Mutations in a nanobody designed against a DUF3568 family protein

The target, a DUF3568 family protein from the Bacteroidota/Chlorobiota group: MKYLVRLSFAVLLFLPFINGCQPIVSENENNWITYEVRDGLDYNEAWRVVVDALLTRGYQFETLSKDDGYMKSEWLHETVESQGVEIRTRISVKFTYGRRTVRVKVDEDYLIGYKEPGVDIPRVADLKVELRDRLL

The starting nanobody: QVQLVESGGGLVRPGGSLRLSCAASGSSISTYSLGWYRQAPGKQRELVARITSGGRTFYADSVKGRFTISRDNAKNAVYLQMNSLKPEDTAVYYCNAILILDDLQNYWGQGTQVTVSS

This is the structural model for those sequences.
Amino acid sequence: MKYLVRLSFAVLLFLPFINGCQPIVSENENNWITYEVRDGLDYNEAWRVVVDALLTRGYQFETLSKDDGYMKSEWLHETVESQGVEIRTRISVKFTYGRRTVRVKVDEDYLIGYKEPGVDIPRVADLKVELRDRLL
Amino acid sequence: QVQLVESGGGLVRPGGSLRLSCAASGSSISTYSLGWYRQAPGKQRELVARITSGGRTFYADSVKGRFTISRDNAKNAVYLQMNSLKPEDTAVYYCNAILILDDLQNYWGQGTQVTVSS
Repeated sequence: MKYLVRLSFAVLLFLPFINGCQPIVSENENNWITYEVRDGLDYNEAWRVVVDALLTRGYQFETLSKDDGYMKSEWLHETVESQGVEIRTRISVKFTYGRRTVRVKVDEDYLIGYKEPGVDIPRVADLKVELRDRLL
Repeated sequence: QVQLVESGGGLVRPGGSLRLSCAASGSSISTYSLGWYRQAPGKQRELVARITSGGRTFYADSVKGRFTISRDNAKNAVYLQMNSLKPEDTAVYYCNAILILDDLQNYWGQGTQVTVSS
């Protein structure tokens, strides 16, 4: 009797605490997405991960300042045939809070057409997934 | 310090295939991120495909399923197999190599013309 109650209570406590780890990735009202860098990934490595992720997706840099913890891409123009739009995107990244927090902003301008708000183009969606997988 | 020379461009009919090669010299490319870009007249240079030092690949939506990037570190080379070519693929194709340190060591080839015309 006592052992069954103790086991059930401990299982319930662990389940809520596991769900509490979701705030590692968040957005704020300025459309910044926040990634908390996992323990064991130092600043030099985290910086290289972010730079590689942007370069891999074809972004070129307008500003790249590791000492300031800041990068900003040039505008990247593309036609997204799957969504029927012509769009340009620009990525800004800040490392904050002792370089343990990566904040990412995606600027979008529609040149032709319109996509649903909150639905990323494939390039941006892929970027967000890679950053989540490699930073967290 | 890295020199890149593209080859394999040319004129091809729609639906045809070409294989681009990029030979690197001056340093081993094994730690470099490698890519193919293209630029059509009056357009911005765009990424076509990229392969990281770890072998992970990325393709532009317009070429996905038709083009394949590969690397051969022993031969110090990167390749682009282009299948099912369309007139929209007409451009100058550039090889790119990037080493990410505290700064970027970014190298470009001079380009090779690909023309897809009926």

The site centers on the target helix carrying R48, V51, D52, L55, T56 and R57, with further contacts at F61, L64, K66 and the helical stretch from P122 to R134. The binder's CDR3 loop gathers around L55, while CDR2 spans both helices. Numbering is sequential along each chain, without an antibody scheme. All complexes are modeled, and the binding outcomes drawn from them are predictions, not measurements.

Round 1 changes the binder from R to K at position 56 and I to V at position 100. R56 forms salt bridges with target D52 and E130, and I100 rests against target R48, V51, D52 and L55. The variant is a far poorer predicted binder than the start. It has no reliable pose; lysine may bridge two acids less well than arginine, but either mutation could be responsible.

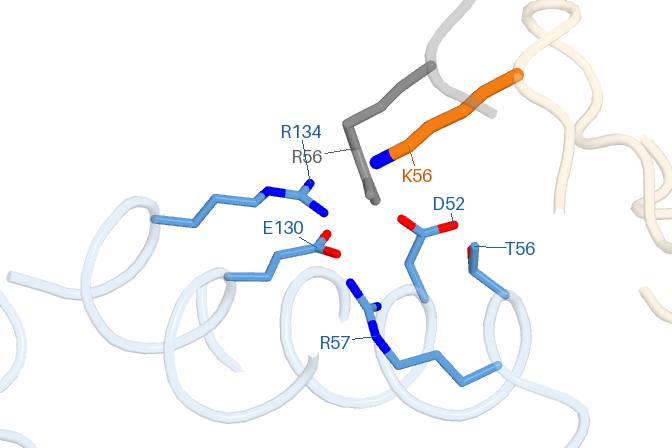
R to K at position 56, with the old side chain gray, the new one orange, and target D52, T56, R57, E130 and R134 blue. The close-ups each come from a single predicted structure, whose polar contacts are dashed; the text follows the consensus of the predictions, so the two can differ.

Round 2 tests L to N at position 104, where leucine touches target L55, F61 and L64. The result is a much poorer predicted binder. No dependable complex emerges, plausibly because a polar amide suits this hydrophobic patch badly.

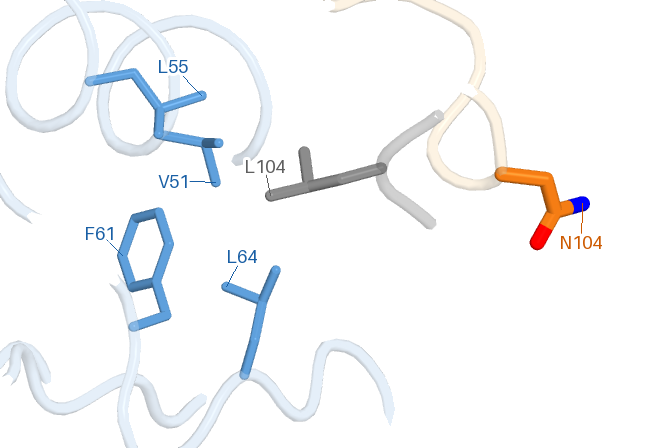
L to N at position 104, overlaid on the earlier pose, with target L55, F61 and L64.

Round 3 introduces T to Y at position 52 in CDR2, where threonine only grazes target D52 and T56. This makes a far poorer predicted binder. Its placement is uncertain, and the ring may be too large for the available space.

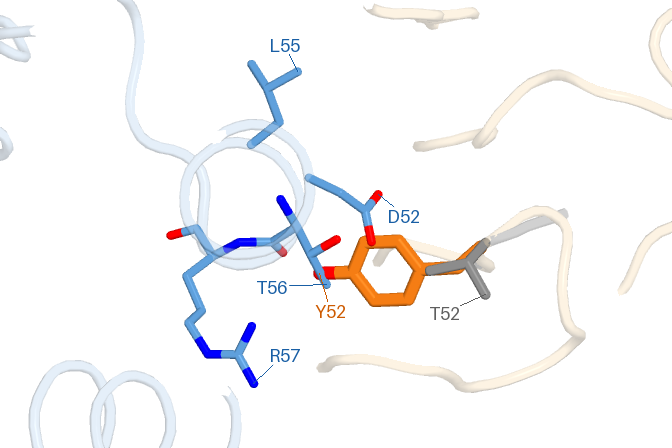
T to Y at position 52, overlaid on the earlier pose, with target D52 and T56.

Round 4 replaces the same lightly engaged threonine, with T to D at position 52. The variant is a better predicted binder and becomes the current lead. The aspartate makes no persistent target contact, and the binder's framework loses its Q44, L47 and D61 contacts with target H77, R57 and P122, respectively. These changes do not explain the gain.

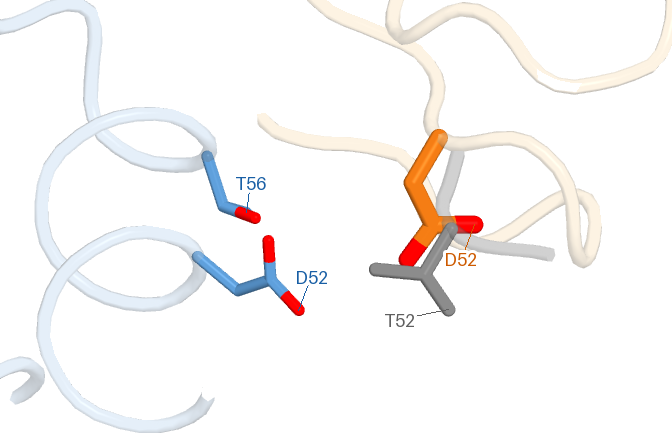
T to D at position 52, with target D52 and T56.

Round 5 pairs R to A at position 50 with L to Y at position 104. R50, in CDR2, lies against target L55 and T56 and hydrogen bonds to the L55 backbone, while L104 now touches target L64. A far poorer predicted binder results. There is no trustworthy pose, and both the missing hydrogen bond donor and the added bulk could contribute.

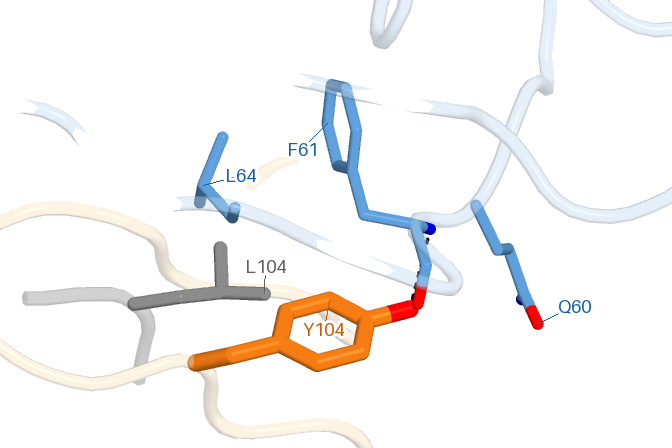
L to Y at position 104, with target Q60, F61 and L64.

Round 6 combines L to S at position 104 with N to R at position 106, both in CDR3. The leucine contacts target L64, and the asparagine hydrogen bonds to target Q60. Together the mutations give a much poorer predicted binder. Its contacts cannot be assigned, though loss of nonpolar surface at 104 is one possible cause.

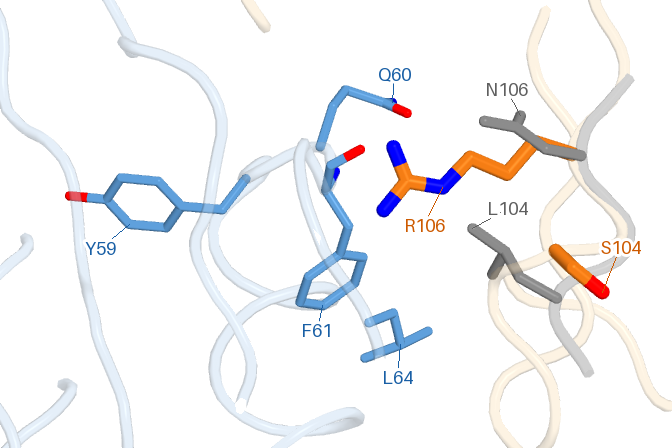
L to S at position 104 and N to R at position 106, overlaid on the earlier pose, with target Q60 and L64.

Round 7 makes the single mutation L to V at position 104, shortening the side chain that meets target L64. Against the current lead, this is a far poorer predicted binder. The pose is unresolved, suggesting that hydrophobic character alone is insufficient and that leucine's reach matters in this background.

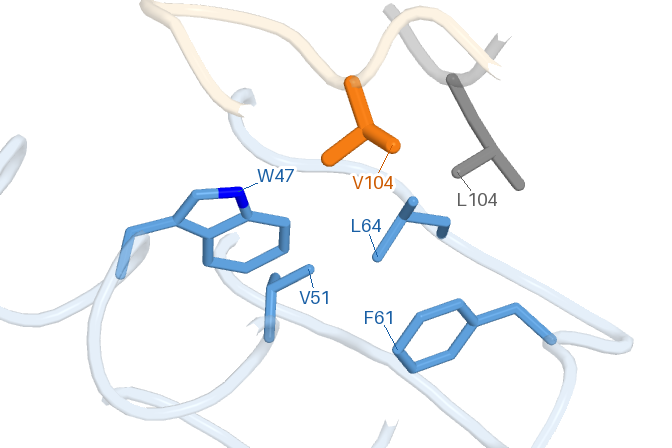
L to V at position 104, with target W47, V51, F61 and L64.

Round 8 applies L to G at position 104 and N to S at position 106, altering the partners of target L64 and Q60. The double mutant is a much poorer predicted binder. No clear arrangement is found; the smaller residues may fall short of both partners, and glycine may loosen the loop.

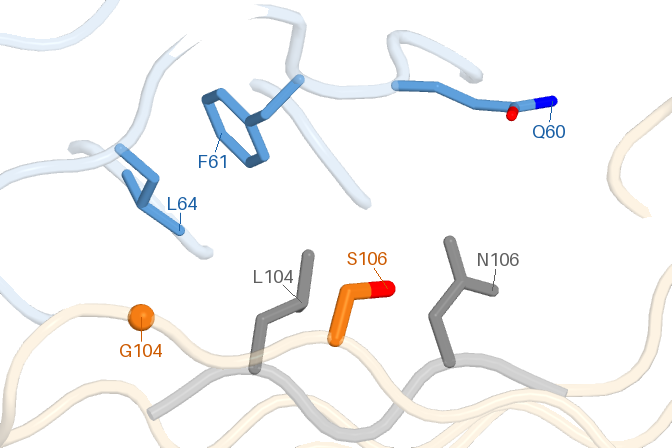
L to G at position 104 and N to S at position 106, with target Q60, F61 and L64.

Round 9 joins D to T at position 52 with L to R at position 99 in CDR3. Neither outgoing residue touches the target consistently. The pair yields a far poorer predicted binder. T52 rests on target T56, while R99 finds no steady partner. Undoing round 4 probably contributes, but the arginine's share is unknown.

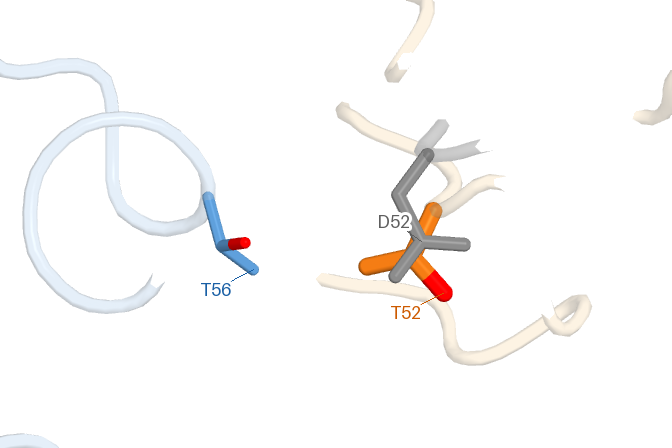
D to T at position 52, with target T56.

Round 10 tests R to S at position 50, removing the arginine that contacts target L55 and T56 and bonds to the L55 backbone. This better predicted binder becomes the current lead, retaining aspartate 52. S50 touches target T56 and hydrogen bonds to its backbone. Binder S33 gains a hydrogen bond to target D52, L47 regains target R57, and F58 trades target T56 for D126. The small polar side chain may let its neighbors settle against the helices.

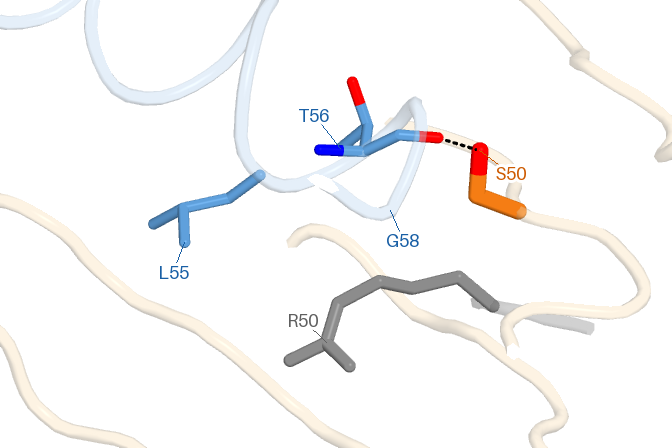
R to S at position 50, with target L55, T56 and G58.

Round 11 introduces S to A at position 50, where serine bonds to the backbone of target T56. The alanine variant is a far poorer predicted binder. It lacks a credible pose, and since only a hydroxyl is removed, the hydrogen bond appears to matter beyond small size.

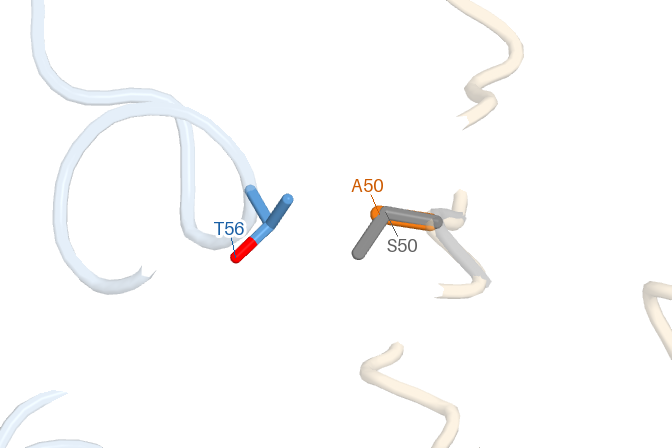
S to A at position 50, overlaid on the earlier pose, with target T56.

Round 12 combines S to R at position 33 in CDR1 with S to H at position 50. These serines hydrogen bond to target D52 and T56, respectively. The outcome is a much poorer predicted binder. R33 forms a salt bridge with target D52 and a hydrogen bond to T56, but H50 touches T56 without the backbone bond, and binder R56 stops packing against target R134. The new interactions apparently fail to offset the losses.

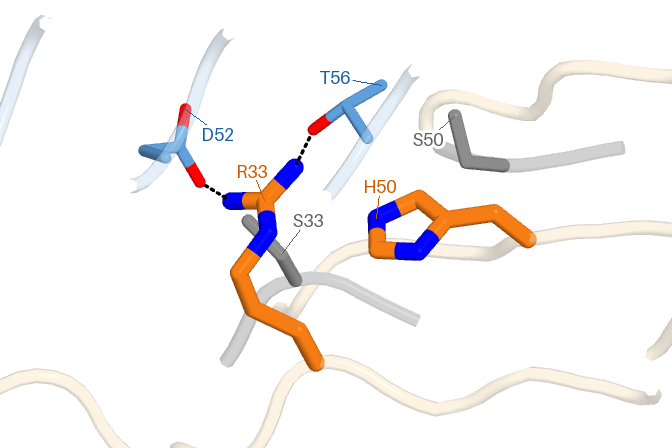
S to R at position 33 and S to H at position 50, with target D52 and T56.

Round 13 changes S to A at position 33, the hydrogen bond partner of target D52. This produces a far poorer predicted binder. The nanobody cannot be placed reliably, which suggests that the hydroxyl helps anchor CDR1 to that acid.

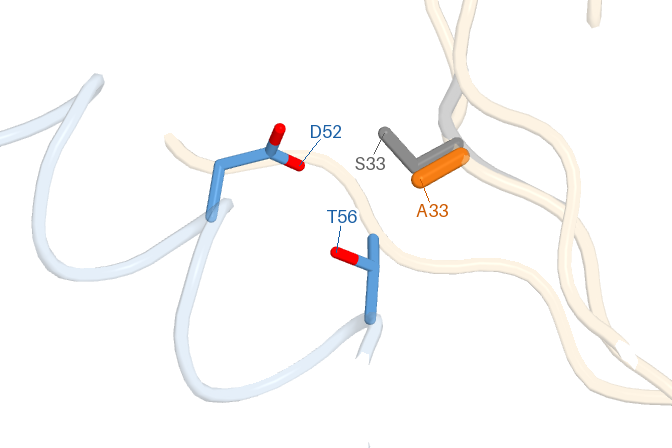
S to A at position 33, with target D52 and T56.

Round 14 makes the mutation S to P at position 50, replacing the serine bonded to target T56. The variant is a poorer predicted binder. In a shifted pose, proline touches target T56, R57 and G58, binder Y37 bonds to target G58 and Q60, and binder K43 pairs with target E86. Proline cannot donate a hydrogen bond, and S33 also loses its bond, which together may outweigh these gains.

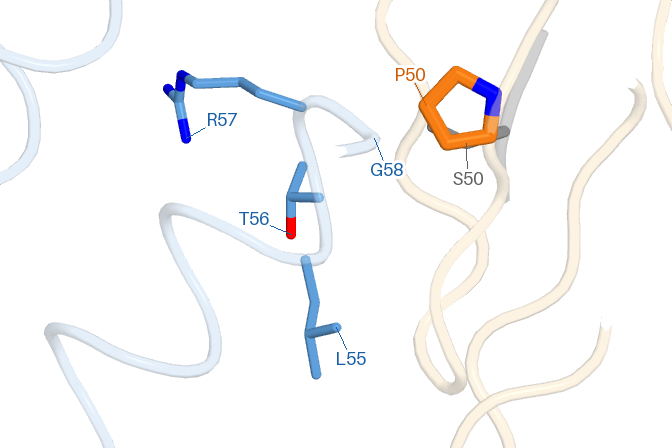
S to P at position 50, with the old binder overlaid on the new pose beside target T56, R57 and G58.

Round 15 tests F to N at position 58 in CDR2, where the ring lies against target R57, R123 and D126. A much poorer predicted binder follows. N58 keeps contact with R57 and hydrogen bonds to R123, but the pose moves and S33 releases target D52. A small amide probably cannot replace a broad ring against the arginines.

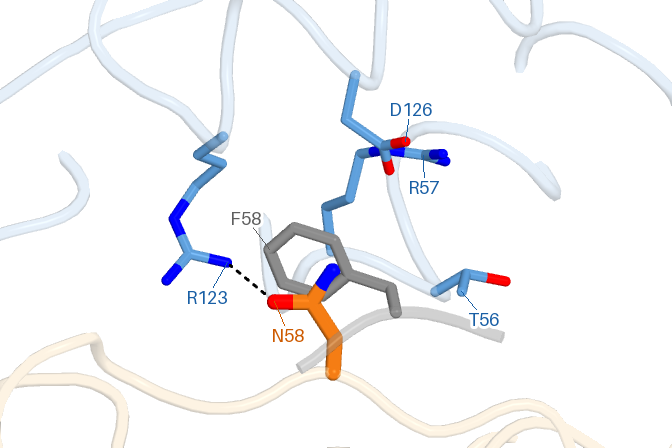
F to N at position 58, with target R57, R123 and D126.

Round 16 exchanges that ring, with its R57, R123 and D126 contacts, for a longer amide: F to Q at position 58. This too is a far poorer predicted binder. No convincing pose remains, consistent with a need for aromatic or nonpolar surface here.

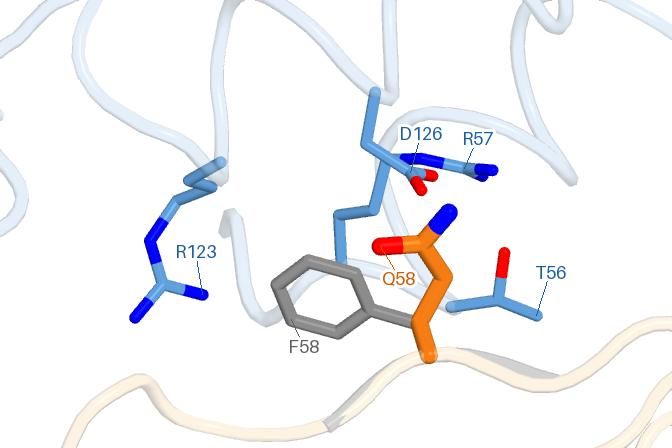
F to Q at position 58, overlaid on the earlier pose, with target R57, R123 and D126.

Round 17 introduces L to Y at position 104 alone; in the current lead, this leucine touches target L55. Tyrosine makes a poorer predicted binder. It hydrogen bonds to target Q60 and the F61 backbone and leans on F61, but the binder shifts, losing the S33 bond and the packing of S50 against target T56. Accommodating the ring seems to draw both serines out of place.

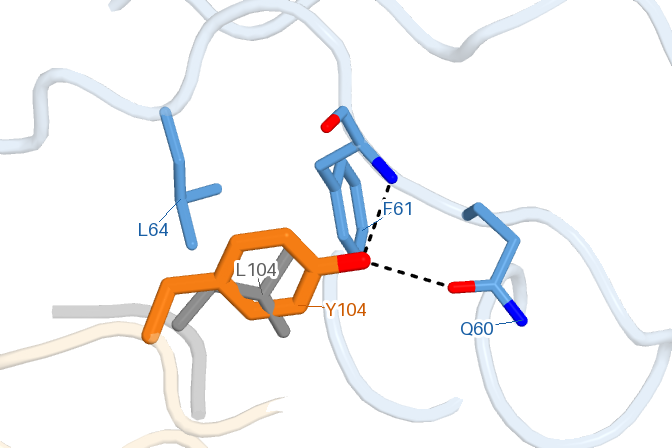
L to Y at position 104, with the old binder overlaid on the new pose beside target Q60, F61 and L64.

Round 18 pairs I to V at position 100 with L to V at position 104. I100 contacts target R48, V51 and D52, and L104 contacts target L55. The combination is a better predicted binder and becomes the current lead. Both valines preserve those contacts, and binder D102 regains the salt bridge to target K66 seen in the starting design. Shorter side chains may seat CDR3 more closely. Each mutation appeared in a far poorer predicted binder, in rounds 1 and 7, so the benefit probably depends on their pairing or on surrounding residues such as S50.

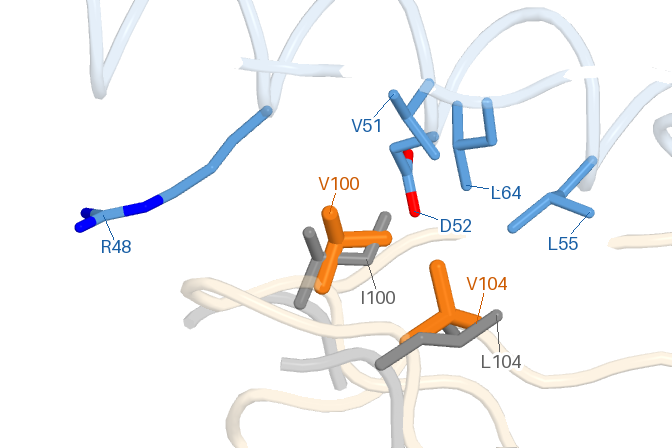
I to V at position 100 and L to V at position 104, with target R48, V51, D52 and L55.

The best design carries S50, D52, V100 and V104 and is a far better predicted binder than the start, with a confidently modeled interface: QVQLVESGGGLVRPGGSLRLSCAASGSSISTYSLGWYRQAPGKQRELVASIDSGGRTFYADSVKGRFTISRDNAKNAVYLQMNSLKPEDTAVYYCNAILVLDDVQNYWGQGTQVTVSS

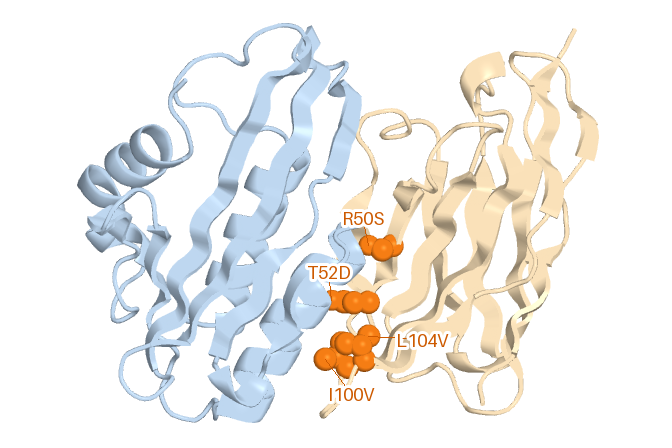
The final complex, with the target pale blue, the binder pale orange and side chains that differ from the start as orange spheres.

The predictions favor small hydrogen bond donors facing the target's central helix: serine at binder position 33 for target D52, and serine at 50 for the T56 backbone. They favor phenylalanine at 58 against target R57, R123 and D126, and aliphatic residues at 98, 100 and 104 around target V51 and L55, with binder D102 paired to K66. Aspartate is preferred at binder position 52, where it finally pairs with target R134 despite nearby acids. Binder R56 is retained but never tested alone.

The predictions disfavor removing either serine hydroxyl, placing amides at 58 or asparagine at 104, and adding tyrosine at 52 or 104. Valine at 104 is favored only in the design that also has V100 and S50. New hydrogen bonds and salt bridges bring no predicted advantage when the serine contacts are lost in exchange.